The target is a cyclophilin-like domain-containing protein from Bacillota, and the sequence may cover just one domain of it.

Target sequence: MFQILINGKAYDMEFAENKTSADIIQMLPLKLSMQAYLDIEYYAELPERPFFDEKATVMQAKEKALMYCREYNALVVVCRNHHDIFREVPVGRIIGNPSWENKLNSRIAAEIKVVSK

Starting minibinder: SLLEEVAAEFDEIMAEHKGLPYDEAEAKVLAGANILLNSLPDVTEEELDEAGELMADMFMEFLEEVKKQ

Computed backbone of the complex, before any changes:
């Protein structure tokens, strides 16, 4: 099972079934200081470059999704539905209802990890 | 056409930021592209895909030009 902690608050999450997700799973645990972007997402550069599963890319970013952006080697946490000029790989999603401010804070602390059953 | 209108508007955004340092130009033009994409009225998903791909290509060309200045 997987969790994402957002500023210390834990949420269950799932990884998608694709090669990019599989490579990111091998990087866990991830501790990231994520930057807010346009009040729609948080992003942070990954410590390694995962395989880019081009067949899995989409332009639509859906709220609660985790996306991979190749152009910036970044993991993205989507806070509001939007389209991006870059096609991204959906690598996972947050289960539950994280609380997003109407105006996002400049940074959040995120931790993604495997949790015991 | 939609693509001609998007290209013209994005050209103006890029021109507005051409004299800035690389990091500032990149951040402001990328933000402008994504704001433009998400503000297009009455468009289909296919039209959004086409506009996004066009602007991504234009943006990468812009970055190459800014690197050379």

All structures here are computed, and every statement about binding comes from a prediction of the interface, not a measurement.

## What does D49Y+A56D do in the binder's third helix?

The result is a predicted loss. Tyr49 keeps the old contact with the target's Met59 and adds a hydrogen bond to its Arg87. But Ala56, which rested on the target's Ile85 and Phe86, becomes an aspartate that leaves Ile85 and sits near the target's Glu71. Like charges beside a hydrophobic patch may outweigh the new bond, so the starting design stays.

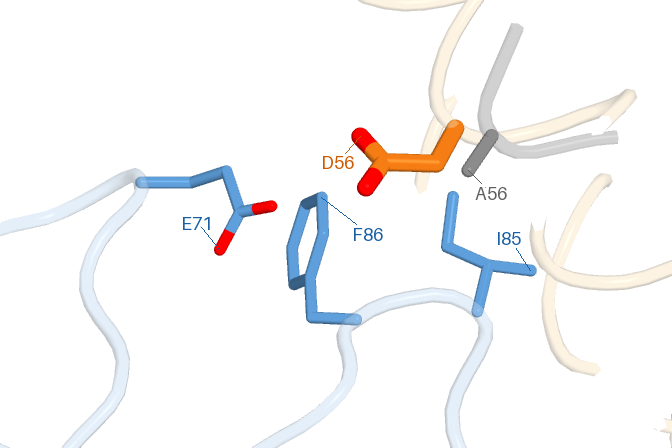
A56D is shown near the target's Glu71, Ile85 and Phe86, with the old side chain gray, the new one orange and target residues blue. Dashes in these pictures mark polar contacts in a single prediction; the text follows the consensus of the predictions, so the two can differ.

## How does E45I+M55W fare on the same helix?

This variant brings a large predicted loss, with no reliable binding pose. Glu45 had hydrogen-bonded to the target's His83, which an isoleucine side chain cannot do. Met55 had lain against the target's Ile85, where a rigid tryptophan may not fit. Either mutation could be responsible.

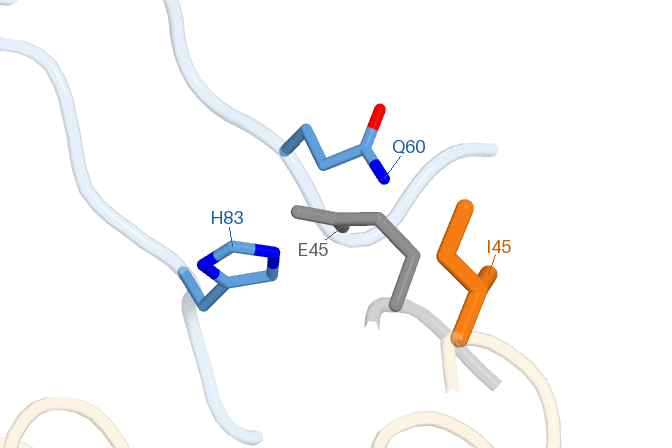
E45I is shown with the target's Gln60 and His83.

## What happens with A33H+L37V in the second helix?

The predicted loss is large, and the binder finds no convincing placement. Ala33 had touched the target's Ile85, while Leu37 spanned its His83, Asp84 and Ile85. Histidine may crowd the first spot and the shorter valine may underfill the second.

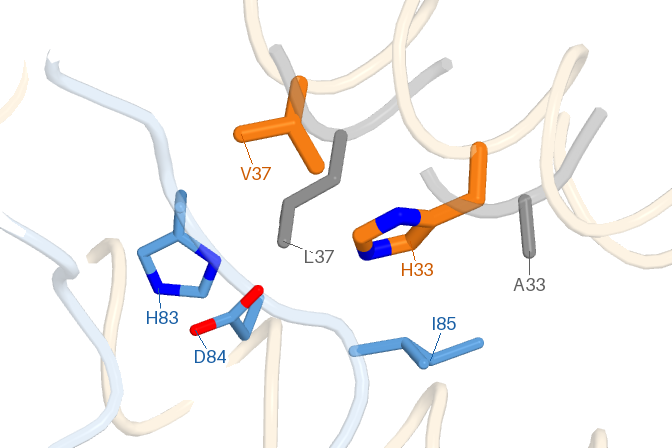
L37V and A33H are shown beside the target's His83, Asp84 and Ile85.

## What comes of N34H+L48A?

It gives a predicted gain and becomes the best design so far. In helix 2, His34 preserves the asparagine's hydrogen bonds to the target's Tyr37 and Ile85 backbone, and also packs against Tyr37. In helix 3, Ala48 still reaches the target's His83.

Elsewhere, the binder's Leu30 gains a backbone hydrogen bond to Tyr37, and its Glu53 meets the target's Met59 and forms a salt bridge with Arg87. A ring that can both pack and hydrogen-bond plausibly suits position 34, though neither mutation is tested alone.

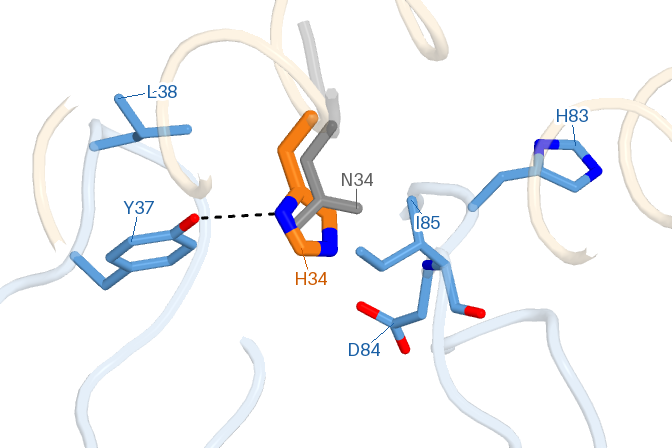
N34H is shown among the target's Tyr37, Leu38, His83, Asp84 and Ile85.

## Where does A31G+F59K lead?

It leads to a large predicted loss. In helix 2, Gly31 gives up the alanine's backbone hydrogen bond to the target's Tyr37. In helix 3, Lys59 only grazes the target's Phe86, on which the phenylalanine had packed. Glycine tends to loosen helices and lysine is a poor partner for a hydrophobic surface, so both may contribute.

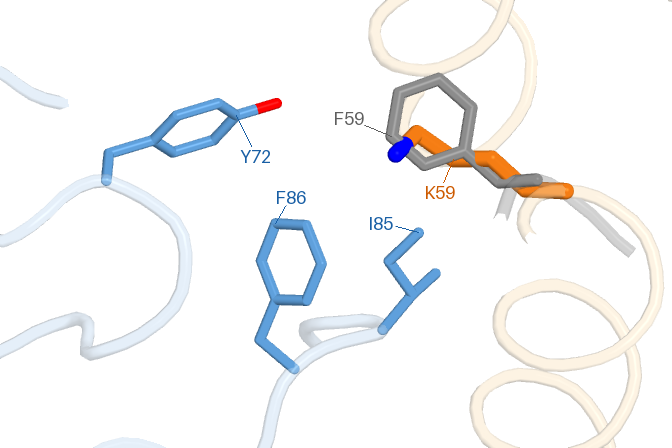
F59K is shown with the target's Tyr72, Ile85 and Phe86.

## What is the effect of L37A+E45R?

A large loss is predicted. Ala37 hardly reaches the target's His83 to Ile85 stretch that leucine covered. Arg45 still touches the target's Gln60 but lacks the hydrogen bond that Glu45 makes there in the best design so far. The binder's His34 also trades its bond to the Ile85 backbone for one to Asp84. As with valine, a smaller residue at 37 may leave this loop poorly covered.

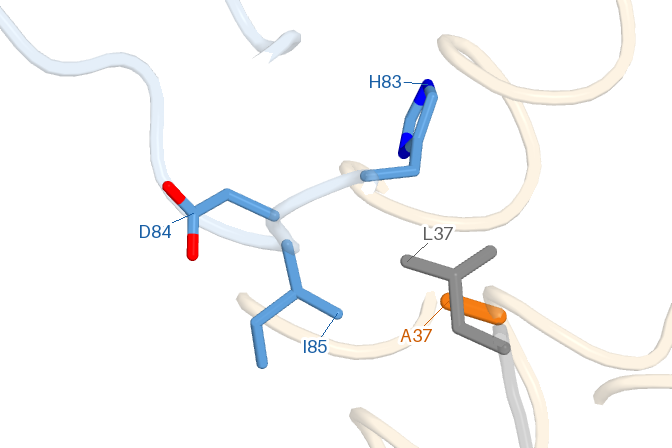
L37A is shown against the target's His83, Asp84 and Ile85.

## How does H34Y+A56I compare?

The comparison shows a predicted loss. Tyr34 spreads farther, reaching the target's Leu38, Ile40, His82 and Phe86, but exchanges the histidine's hydrogen bonds to Tyr37 and Ile85 for one to Asp84. Ile56 has the same partners as alanine. The binder's Leu30 also loses its backbone bond to Tyr37, which suggests that extra bulk disturbs the polar fit.

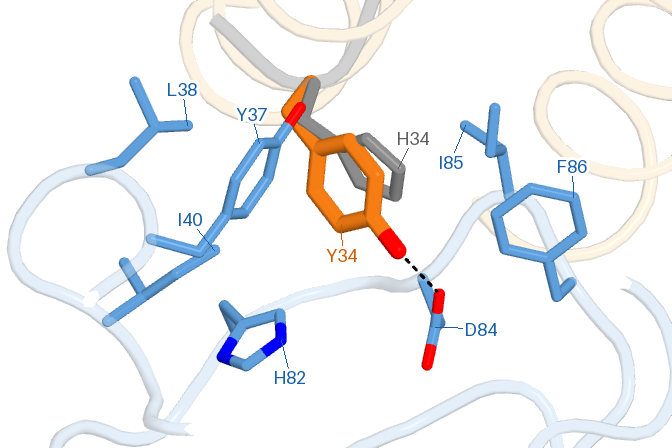
H34Y is shown with target residues including Tyr37, Ile40, His82, Asp84 and Ile85.

## What does A31E+E45D+E50Q+K68S change?

This set yields a predicted gain and is carried forward. Glu31 retains the backbone hydrogen bond to the target's Tyr37 and adds packing on Tyr37 and Leu38, probably through its side-chain carbons. Asp45 drops the hydrogen bond to the target's Gln60 but lies against both Gln60 and His83. Positions 50 and 68 in helix 3 have no lasting target contact before or after. The added packing may explain the gain, but the credit cannot be divided.

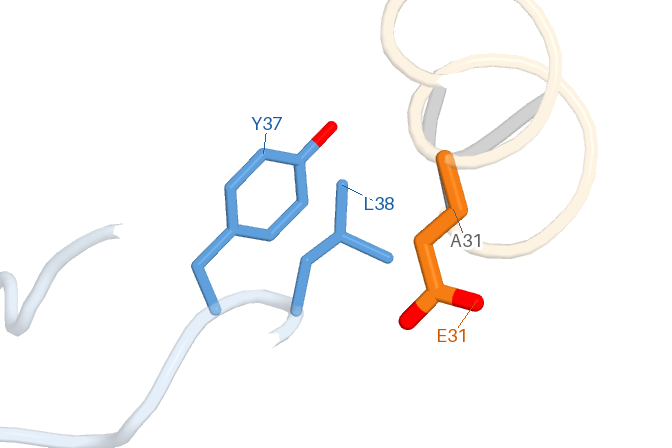
A31E is shown next to the target's Tyr37 and Leu38.

## What follows from A33Y+N38F+F59L+M60L?

A large predicted loss follows, with no dependable pose. In helix 2, aromatic rings replace the small Ala33 beside the target's Ile85 and the Asn38 that bonded to its His83 backbone. In helix 3, leucines replace Phe59 and Met60, both partners of the target's Phe86. Crowding and a missing hydrogen bond are plausible causes.

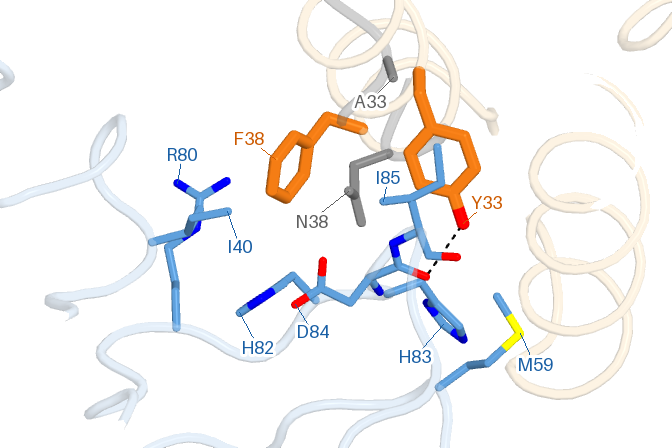
A33Y and N38F are shown with target residues including His82, His83, Asp84 and Ile85.

## How does the third helix take D45F+G52S?

The variant shows a large predicted loss. Phe45 meets the target's Gln60 and His83, as aspartate did. Ser52 hydrogen-bonds to the backbone of the target's Asp84 and Ile85, which glycine only brushed. However, the binder's Glu53 loses its salt bridge to Arg87, and its Ala56 leaves Ile85. Even a small side chain at 52 may push the helix out of place.

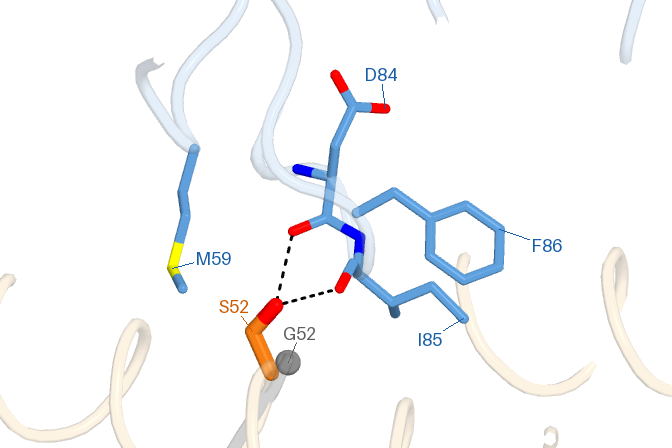
G52S is shown near the target's Met59, Asp84, Ile85 and Phe86.

## What results from H17Y+L30R+E31A+D45E?

The outcome is a large predicted loss, and the pose moves. Arg30 stays with the target's Tyr37 and Tyr72 but abandons its Ile85 and Phe86. Ala31 stops packing on Tyr37, Glu45 regains its bond to the target's Gln60, and position 17 in helix 1 remains out of steady contact. The binder's His34 loses its bonds to Tyr37 and Ile85. Putting a charge in place of the hydrophobic Leu30 is a likely contributor.

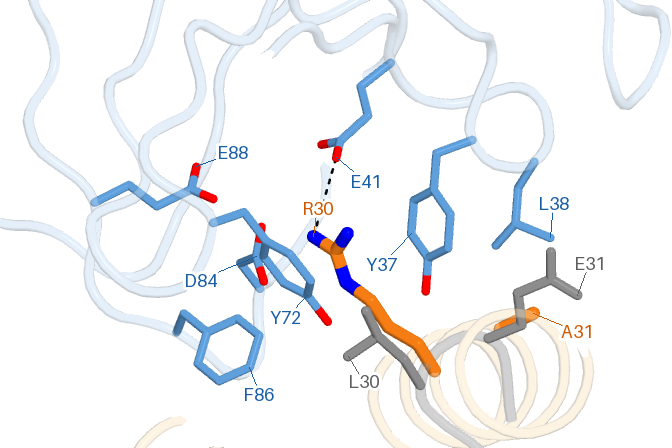
L30R and E31A are shown with target residues including Tyr37, Leu38, Tyr72 and Phe86.

## What does the pair L30M+F59L do?

It produces a large predicted loss. Met30 keeps the backbone bond to the target's Tyr37 but no longer packs on it, and Leu59 falls almost out of reach of the target's Phe86. The binder's Glu26 stops packing on Tyr72, and its His34 loosens from Asp84 and Ile85. Both replacements are hydrophobic, so shape appears to matter too.

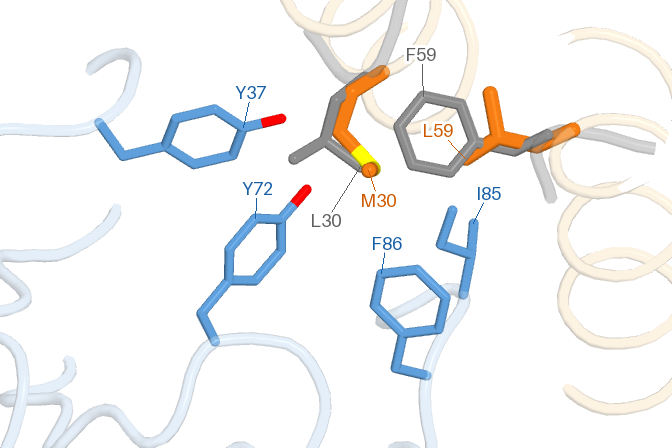
L30M and F59L are shown with the target's Tyr37, Tyr72, Ile85 and Phe86.

## How does M55L+A56G turn out?

A predicted gain makes this the best design so far. Leu55 packs against the target's Ile85, which methionine was by now only skimming. Gly56 gives up most of the alanine's contact, but the binder's Phe59 now reaches Ile85 too. The gain comes despite His34 losing its Asp84 contact and its bond to the Ile85 backbone. Removing the methyl group at 56 may let its neighbours settle closer, consistent with the losses in variants carrying aspartate or isoleucine there.

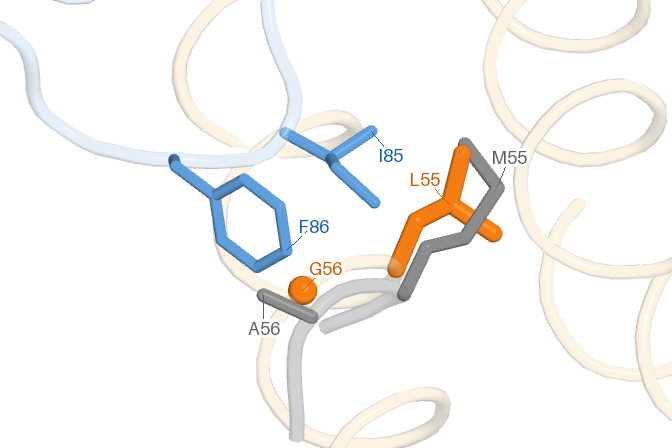
A56G and M55L are shown beside the target's Ile85 and Phe86.

## What happens under E26L+E31R+F59Y+M60L?

Here the prediction is a loss. In helix 2, Leu26 forfeits the glutamate's hydrogen bond and packing with the target's Tyr72, while Arg31 keeps the earlier contacts. Tyr59 and Leu60 both hold the target's Phe86, but Tyr59 lets go of Ile85, and the binder's Leu30 slips off Phe86. The missing bond and thinner hydrophobic packing could each account for it.

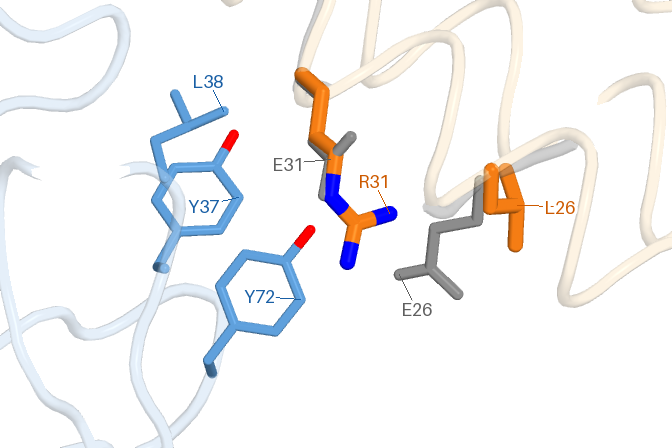
E31R and E26L are shown with the target's Tyr37, Leu38 and Tyr72.

## What about E53F+F59E?

The exchange causes a large predicted loss. Phe53 lies against the target's Met59 and Arg87 but cannot form the glutamate's salt bridge. Glu59 leaves the target's Ile85 and scarcely meets Phe86. Each position seems to receive the chemistry better suited to the other.

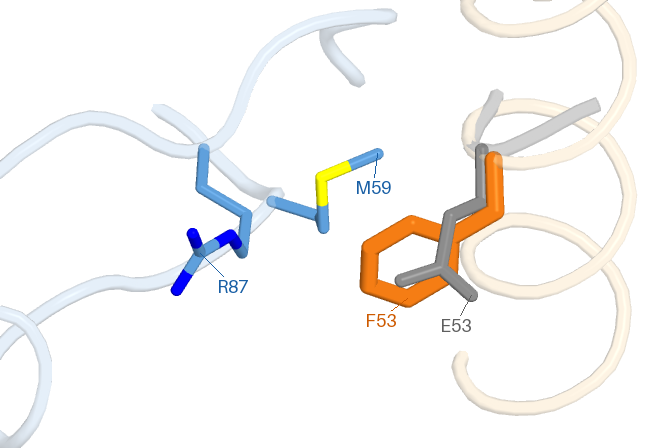
E53F is shown with the target's Met59 and Arg87.

## How does the second helix take L30M+E31W+H34Y+I35W?

This variant comes out as a predicted loss. Met30 loses the backbone bond to the target's Tyr37 along with packing on Ile85 and Phe86, and Trp31 stops packing on Tyr37. Tyr34 again bonds to the target's Asp84 instead of Tyr37, while Trp35 loses the isoleucine's contact with Leu38. The binder's Leu55 and Phe59 also come off Ile85, suggesting that the large rings disrupt the seating of both helices.

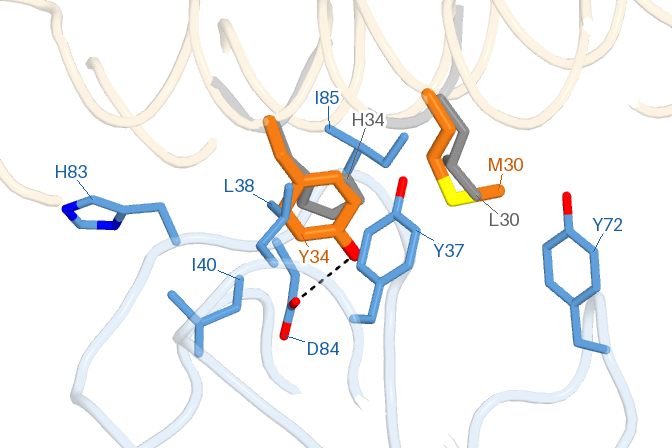
H34Y and L30M are shown among target residues including Tyr37, Ile40, Tyr72, Asp84 and Ile85.

## What is the effect of L30R+N38I?

The pair gives a predicted loss. Arg30 once more misses the target's Ile85 and Phe86, and Ile38 has no steady contact where asparagine bonded to the His83 backbone. The binder's Glu31 also detaches from the target's Tyr37. New contacts elsewhere, including a hydrogen bond from the binder's Asp45 to His83, apparently do not compensate.

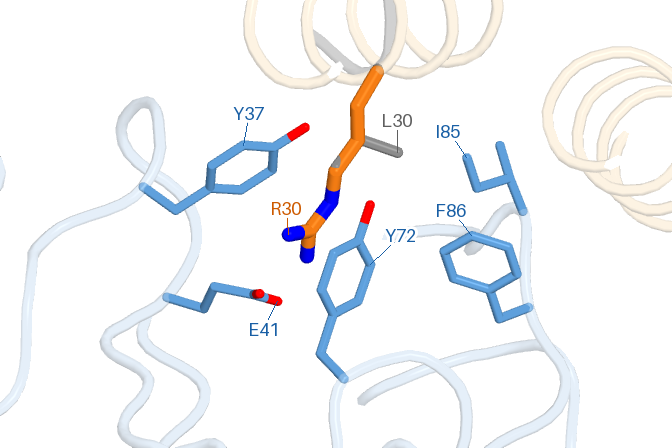
L30R is shown with the target's Tyr37, Glu41, Tyr72, Ile85 and Phe86.

## Where does A33R+I35Y+A48L+F59Y lead?

It brings a large predicted loss, and no trustworthy pose emerges. Every mutation enlarges a contact residue: Ala33 at the target's Ile85, Ile35 at Leu38, Ala48 at His83, and Phe59 at Ile85 and Phe86. Position 33 is a suspect, since every variant that enlarges it lacks a reliable pose, though it is never changed alone.

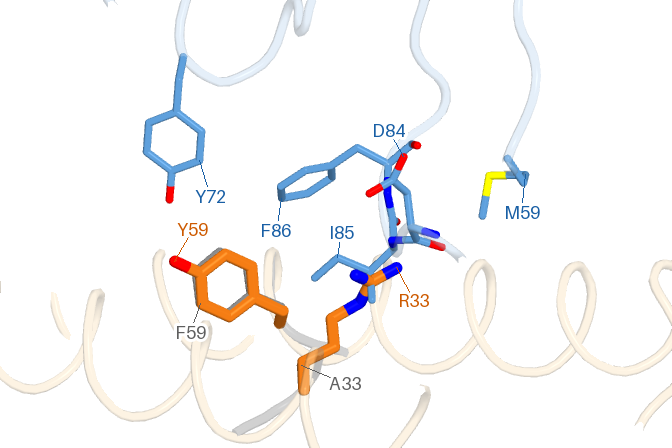
A33R and F59Y are shown near the target's Tyr72, Ile85 and Phe86, with the variant laid onto the earlier design's pose.

## Which design comes out on top?

The overall best combines N34H+L48A, A31E+E45D+E50Q+K68S and M55L+A56G. It shows a large predicted gain over the start, with a confidently modelled interface.

Final sequence: SLLEEVAAEFDEIMAEHKGLPYDEAEAKVLEGAHILLNSLPDVTDEEADQAGELLGDMFMEFLEEVKSQ

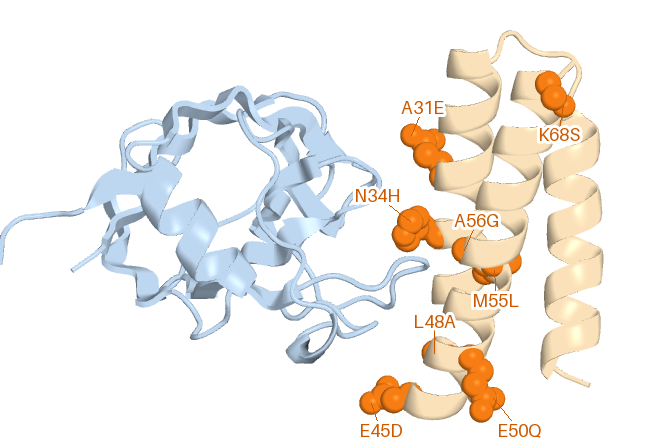
The final complex is shown with the target pale blue, the binder pale orange and side chains that differ from the start as orange spheres.

## What does this target want from a binder?

The predictions favor a close hydrophobic fit around the target's Ile85 and Phe86, supplied by the binder's Leu30, Leu55, Phe59 and Met60. They also favor little or no side chain at binder positions 33, 52 and 56, and a full-length leucine at 37 against the target's His83 and Asp84.

Around that core, the favored polar partners are the binder's His34 and Glu31 for the target's Tyr37, Glu26 for Tyr72, Asn38 for the His83 backbone, Asp45 beside Gln60 and His83, and Glu53 for Arg87.

Because mutations always come in groups, each preference is an inference. With that caution, the predictions argue against charge at 30, 56 or 59, any tested replacement for Leu30 or Phe59, bulk at 33, tyrosine at 34, and trading a polar partner for a hydrophobic residue.